Researcher: The target is the bacterial sulfurtransferase complex subunit TusB: MAMLHIVNKSPFERVAFESCLNHASAGDSILMIEDAAVGAVKNTRFSESIEAALKDKSVYVLSGDLAARGLSEDRIITGVTAVDYAGFVDLTVDNDTTQSWL

The starting binder is a nanobody, numbered sequentially along its chain: QVQLVESGGGLVQAGGSLRLACIASGRTSDMVTVAWFRQAPGKEREFVAAIEMRDGKAYYGESVKGRFTISRDNAKNTVYLQMNRLKPEDTAVYFCAAIAIVEATGYSSEWKAFWGQGTQVTVSS

The two are predicted to dock like this:
């Protein structure tokens, strides 16, 4: 049973993102929205955590939240998929359960 | 729980307009997003439009952008889809879906999608 996890807090400011990563199982999906989008950026102290998650999970970031923070899609970690709001809605309706880490 | 009922579908000539309504009941304050999808026979479900319930921001699929408008009336717990300049390609069953909170804790919440039964839109040439 696959779960979608949504995080909205920056991993540089709050522990919720780390809690999400510790809870997620192989095959789960993780979607970064709002301030959590900064966690998708290459070459930060958080990048290794995302790269590790990508080994057995699908990782997404909301493209509108990257744009709102001045972050272009070419700056995101290889393997993280940028999705628009339609993709966000599709992810939510297509997974059995969604856990939101607000 | 949230229950959704669609209305407003029907037969219309190409170039015409229809307005669909998605009427919500139950725990409507827990709705995060309401979206419209459509599905024609033999095709995959397609995202049409969505509205964020907190701030009213609207989003559209590329095939309908500029022709369709999603809006809400919170007093009536209703989300509308205004469909203008309809084309035969818009023929489909239209479904509304609500993404709503079903359980919340101090650190996280569980969301689920709730679907209406669908309403047929047929655009004749």
């Amino acid at each position: 049973m696959a779960m979608l996890h949504i995080v909205n807090k920056s991993p540089f400011e709050r522990v919720a993102f780390e809690s999400c990563l510790n809870h997620a199982s192989a095959g789960d999906s993780i979607l970064m929205i709002e301030d959590a989008a900064v966690g998708a950026v290459k070459n930060t102290r958080f990048s290794e955590s995302i790269e590790a998650a990508l080994k057995d999970k699908s990782v997404y970031v909301l493209s509108g939240d990257l744009a709102a923070r001045g972050l272009s899609e070419d700056r995101i970690i290889t393997g993280v998929t940028a999705v628009d709001y339609a993709g966000f809605v599709d992810l939510t309706v297509d997974n059995d359960t969604t856990q939101s880490w607000l | 729980q949230v229950q959704l009922v669609e209305s407003g579908g029907g037969l219309v000539q190409a170039g015409g307009s229809l307005r669909l309504a998605c009427i919500a009941s139950g725990r409507t304050s827990d709705m995060v997003t309401v979206a419209w999808f459509r599905q024609a026979p033999g095709k995959e479900r397609e995202f049409v439009a969505a509205i964020e319930m907190r701030d009213g921001k609207a989003y559209y699929g590329e095939s309908v952008k500029g022709r369709f408008t999603i809006s809400r009336d919170n007093a009536k717990n209703t989300v509308y889809l205004q469909m203008n300049r309809l084309k035969p390609e818009d023929t489909a069953v239209y479904f509304c879906a609500a993404i709503a909170i079903v359980e919340a804790t101090g650190y996280s919440s569980e969301w689920k999608a709730f679907w209406g039964q669908g309403t047929q839109v047929t655009v004749s040439s």

Modeller: All structures and effects here come from comparing computed predictions of the complex, not from measurements.

Researcher: The first step puts glutamate in place of Tyr107 in the binder's CDR3, where the tyrosine only grazes the target's Ser100, Trp101 and Leu102. Does that favour or disfavour binding?

Modeller: It is predicted to do neither. Glutamate brushes the same residues, so this side chain probably contributes little. The starting design remains the template, the one each change is made on.

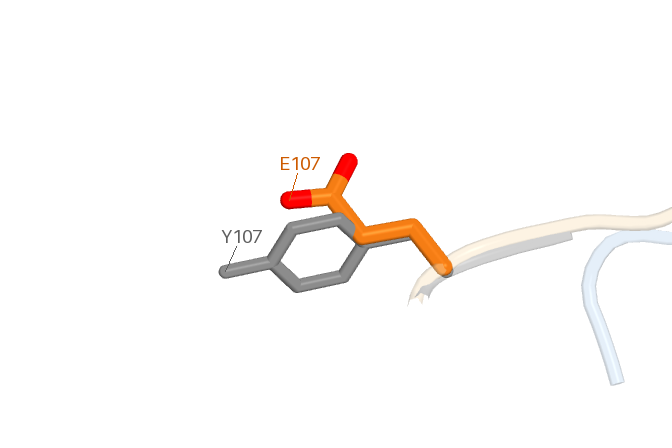
Glutamate (orange) in place of the binder's Tyr107 (gray), with no target residue (blue in other close-ups) near enough to be drawn. Only one of the repeated predictions is pictured each time, with dashes for its possible hydrogen bonds; a bond that most other predictions lack is treated as absent in the text.

Researcher: Take phenylalanine in place of Ala35 in CDR1, which just reaches the target's Val89. Does the binder hold on any differently?

Modeller: Yes, it is predicted to lose some hold. The ring lies against the target's Val89 and Val93, while the target's Tyr85 gains contact with binder Phe47 but loses its hydrogen bond to Thr33 and its contact with Glu52. A rigid ring may be too bulky here. The template keeps alanine.

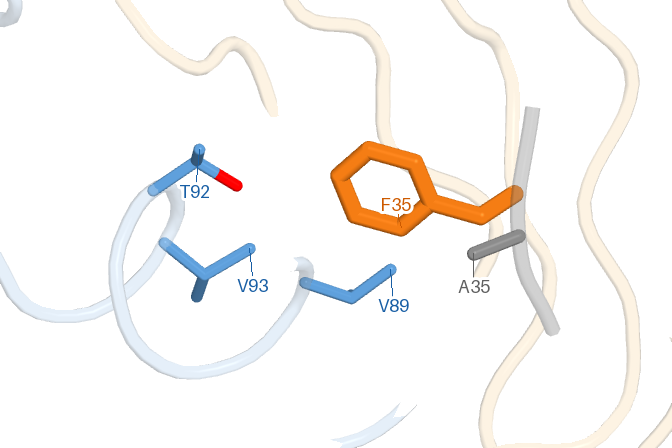
Phenylalanine in place of Ala35, with the target's Val89, Thr92 and Val93.

Researcher: In CDR3, Trp111 rests against the target's Ile6, Phe88, Thr98 and Ser100, and its backbone hydrogen-bonds to that of Thr98. What does tyrosine in its place do to the strength of the complex?

Modeller: It weakens the modelled complex. Tyrosine keeps the backbone bond and the Thr98 and Ser100 contacts, but misses Ile6 and Phe88. Binder Ser108 also leaves target Trp101, and Ser109 loses its backbone hydrogen bond to target Gln99. The smaller ring probably underfills a hydrophobic site, so tryptophan stays.

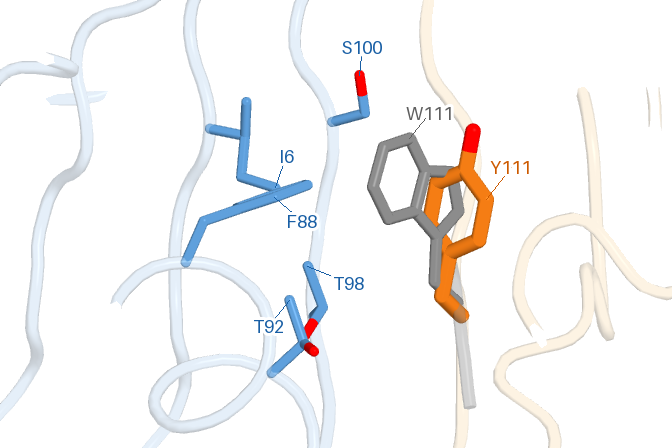
Tyrosine in place of Trp111, with the target's Ile6, Phe88, Thr92, Thr98 and Ser100.

Researcher: Tighter or looser with tryptophan in place of Tyr107, the binder residue that skims the target's last three residues?

Modeller: Neither, really, in the prediction. The larger ring touches them just as lightly, and binder Ser109 loses its backbone bond to target Gln99. Extra bulk apparently finds little to bury itself against. The template is unchanged.

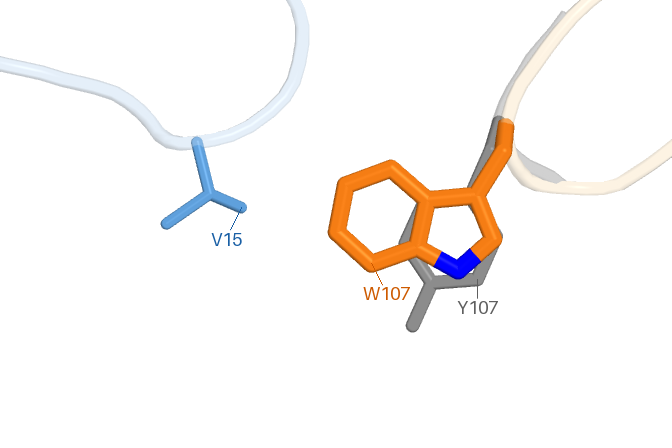
Tryptophan in place of Tyr107, with the target's Val15.

Researcher: Consider arginine in place of Trp111, whose ring reaches the target's Ile6, Phe88, Thr98 and Ser100. Does that count as a gain of binding?

Modeller: No, it is a predicted loss. Arginine keeps only Thr98, including the backbone bond. Binder Arg45 gains a salt bridge to target Asp90, but target Tyr85 loses its hydrogen bond to Thr33 and its contact with Glu52. As with tyrosine, backbone pairing seems insufficient without the broad hydrophobic ring. Trp111 stays.

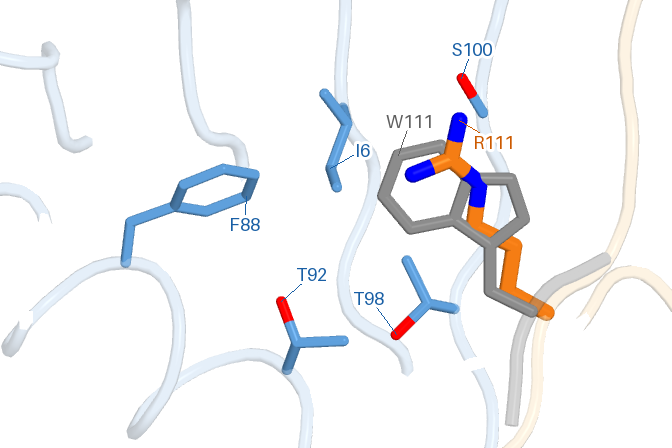
Arginine in place of Trp111, with the target's Ile6, Phe88, Thr92, Thr98 and Ser100.

Researcher: In CDR2, Tyr59 leans on the target's Tyr85. True or false: tryptophan in its place alters how well the binder binds.

Modeller: False; it is expected to bind about as well. Tryptophan also leans on Tyr85, suggesting that one aromatic face can stand in for another. The template keeps tyrosine.

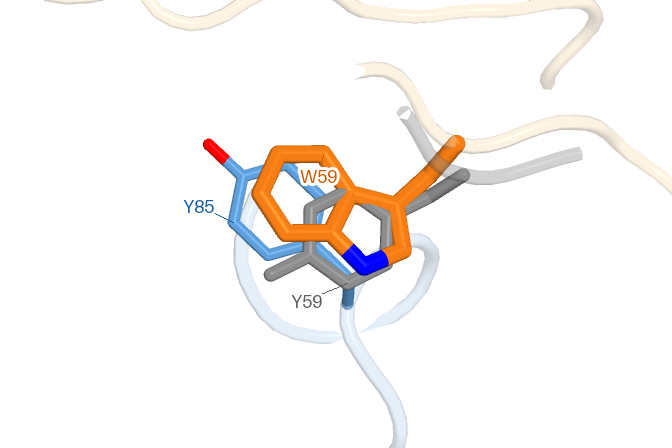
Tryptophan in place of Tyr59, with the target's Tyr85.

Researcher: Next is valine in place of Ile99 in CDR3, which contacts Thr92 and Val93 on a target helix. Is that favourable or unfavourable for binding?

Modeller: Neither, as computed. The shorter valine keeps Thr92 but loses Val93. Meanwhile binder Trp111 picks up Thr92, and Arg45 forms a salt bridge with target Asp90, which may offset the loss. Isoleucine stays.

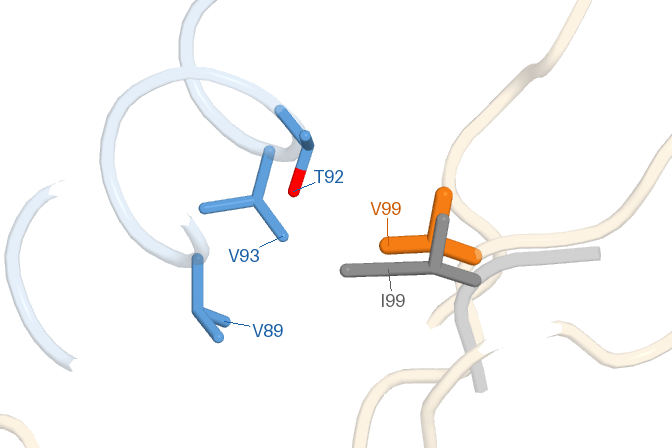
Valine in place of Ile99, with the target's Val89, Thr92 and Val93.

Researcher: With methionine in place of Ala35, which hardly reaches the target's Val89, is the binder's grip any different?

Modeller: Not really; the predicted grip is much as before. Methionine meets the target's Val89 and Val93 and rearranges the Tyr85 contacts just as phenylalanine did, so that rearrangement alone cannot explain phenylalanine's result. Perhaps a flexible chain fits more easily, or an added salt bridge from binder Arg45 to target Asp90 compensates. Alanine stays.

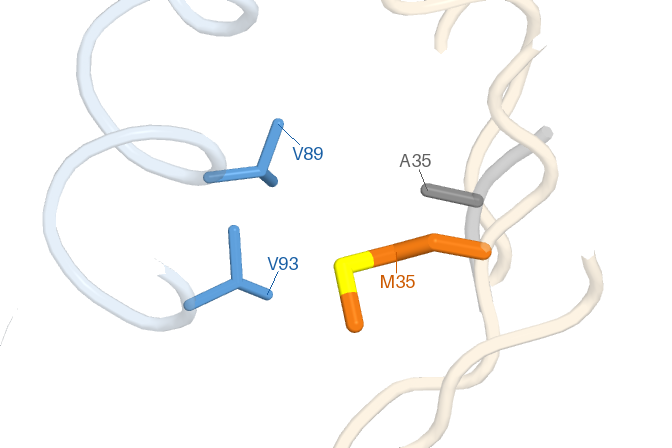
Methionine in place of Ala35, with the target's Val89 and Val93.

Researcher: Asp55 in CDR2 has no lasting contact with the target. How does serine in its place affect the strength of the complex?

Modeller: Nothing notable is predicted. Serine finds no steady partner either, so the charge removed probably matters little to the interface. The template is unchanged.

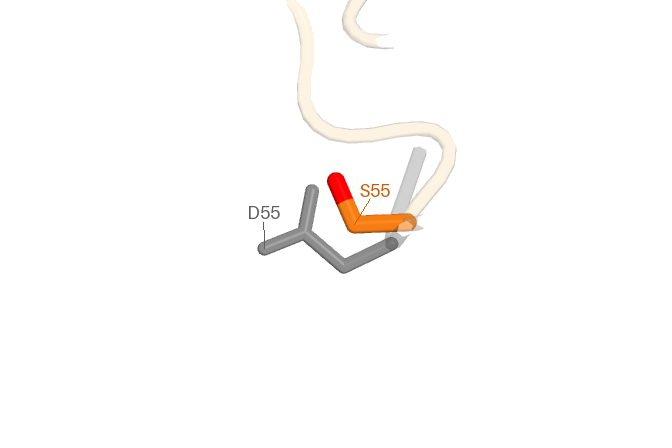
Serine in place of Asp55, with no target residue near enough to be drawn.

Researcher: Now isoleucine in place of Glu110 in CDR3, which sits against the target's Thr97. Tighter or looser?

Modeller: Tighter, by prediction. Isoleucine settles against the target's Gln99 instead, although binder Ser109 loses its backbone bond to that residue. This part of CDR3 pairs with a target strand, and a beta-branched side chain may suit the extended backbone while costing less to bury than a charge. Ile110 joins the template.

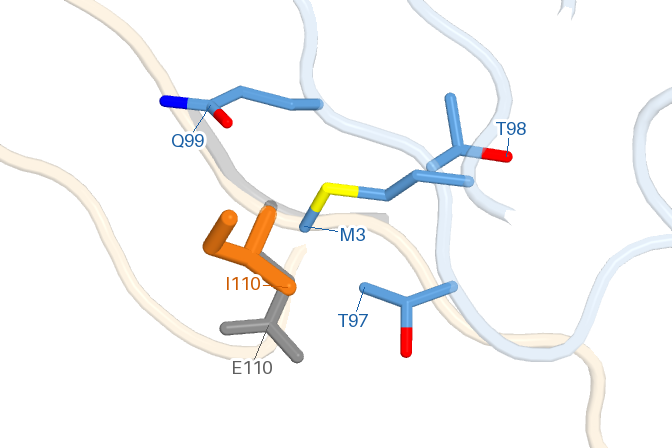
Isoleucine in place of Glu110, with the target's Met3, Thr97, Thr98 and Gln99.

Researcher: On this template, Tyr107 lightly brushes the target's Ser100 and Trp101. Should glutamate in its place be considered a gain of binding?

Modeller: No, the modelled effect is neutral. Glutamate makes the same faint contacts, so this side chain seems unimportant alongside Ile110 too. Tyrosine stays.

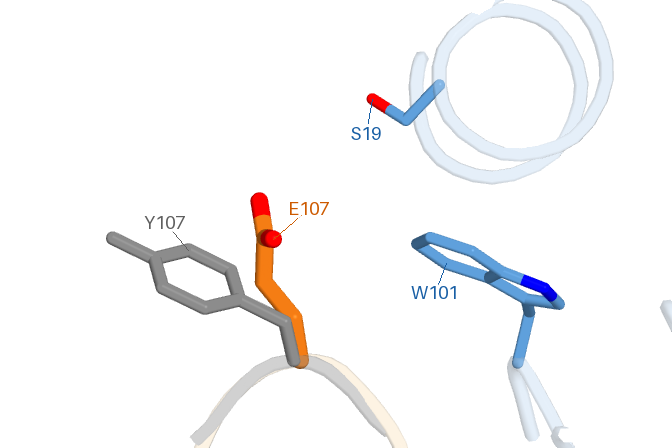
Glutamate in place of Tyr107, with the target's Ser19 and Trp101.

Researcher: In CDR1, Thr33 lies against the target's Tyr85 and hydrogen-bonds to it. True or false: isoleucine in its place alters how well the binder binds.

Modeller: True; it is predicted to bind better. Isoleucine contacts the target's Phe88, and binder Glu52 takes over hydrogen bonding to Tyr85. Binder Trp111 gives up Phe88, and Ser108 no longer nestles against target Gln99. The likely benefit is a new hydrophobic contact that still leaves Tyr85 a polar partner. Ile33 is carried forward with Ile110.

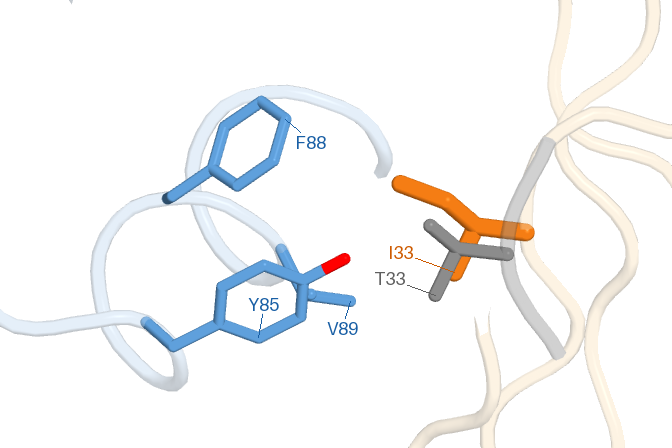
Isoleucine in place of Thr33, with the target's Tyr85, Phe88 and Val89.

Researcher: Does methionine in place of Tyr59, the binder ring beside the target's Tyr85, favour or disfavour binding?

Modeller: It disfavours binding in the prediction. Methionine still touches Tyr85, so the contacts alone do not explain this. A flexible chain may support that ring less well than a flat aromatic face does. The template keeps tyrosine.

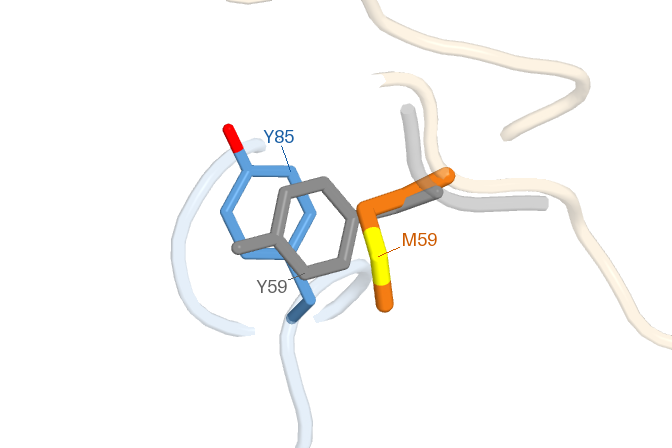
Methionine in place of Tyr59, with the target's Tyr85.

Researcher: Ser109 in CDR3 pairs backbone to backbone with the target's Ser100. With glutamate in its place, does the binder hold on any differently?

Modeller: Yes, it is expected to hold on better. Glutamate keeps that hydrogen bond and reaches the target's Leu102. Binder Tyr107 now pairs its backbone with that of Leu102, and Ser108 again nestles against target Gln99. The gain plausibly comes from longer strand pairing, as no new salt bridge appears. Glu109 enters the template.

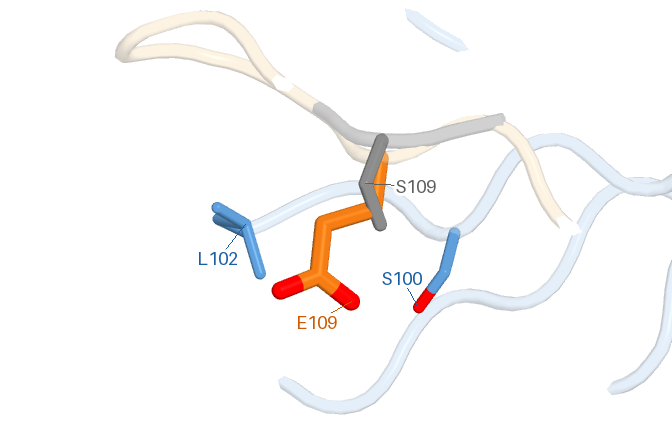
Glutamate in place of Ser109, with the target's Ser100 and Leu102.

Researcher: What does phenylalanine in place of Tyr107, now backbone-bonded to the target's Leu102, do to the strength of the complex?

Modeller: Nothing notable, as modelled. The bond persists, which makes sense because it does not involve the hydroxyl that is removed. The template is unchanged.

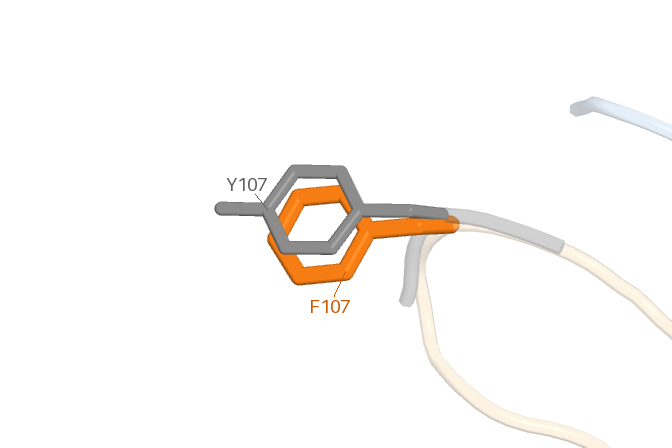
Phenylalanine in place of Tyr107, with no target residue near enough to be drawn.

Researcher: Tighter or looser with phenylalanine in place of Tyr59, which rests on the target's Tyr85?

Modeller: Neither, by prediction. Phenylalanine keeps that contact. Together with tryptophan and methionine, this suggests that the ring matters and the hydroxyl is dispensable. Tyrosine stays.

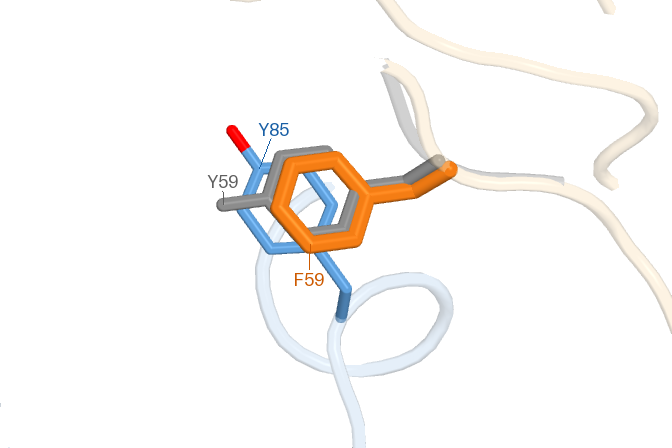
Phenylalanine in place of Tyr59, with the target's Tyr85.

Researcher: Which design comes out best overall?

Modeller: The one with isoleucine in place of Thr33, glutamate in place of Ser109 and isoleucine in place of Glu110. It is predicted to bind far better than the start, with a confidently modelled interface. Its sequence is: QVQLVESGGGLVQAGGSLRLACIASGRTSDMVIVAWFRQAPGKEREFVAAIEMRDGKAYYGESVKGRFTISRDNAKNTVYLQMNRLKPEDTAVYFCAAIAIVEATGYSEIWKAFWGQGTQVTVSS

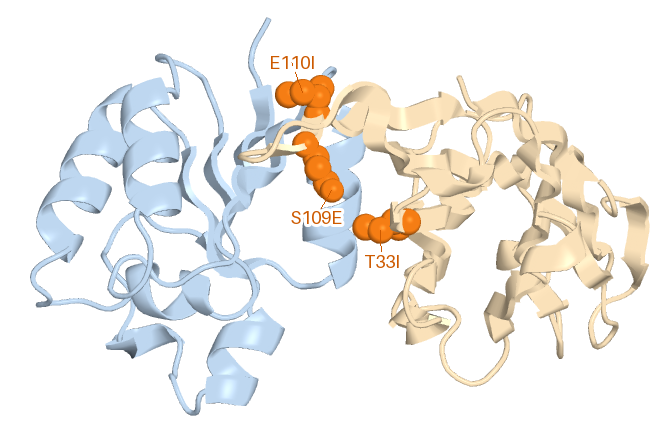
The whole final complex, with the target pale blue, the binder pale orange and the side chains that differ from the start as orange spheres.

Researcher: What does this target want from a binder?

Modeller: The predictions favour covering two surfaces. One is the target's terminal strand, where binder residues 107, 109 and 111 pair backbones with Leu102, Ser100 and Thr98. Here they favour glutamate at 109, isoleucine at 110 and tryptophan at 111, which reaches the target's Ile6. Binder Ser108 adds a hydrogen bond to target Gln99, while 107 tolerates aromatic or acidic side chains.

The other is the target's helix from Tyr85 to Asp94. It favours isoleucine at binder position 33 against Phe88 and an aromatic ring at 59 against Tyr85, with binder Glu52 supplying a hydrogen bond. The framework's Phe37, Phe47 and Trp115 cover the patch around target Val89 and Val93, and its Arg45 forms salt bridges with target Asp90 and Asp94, though no step tests those framework residues.

The changes to avoid, as predicted, are tyrosine or arginine at binder position 111, phenylalanine at 35 and methionine at 59.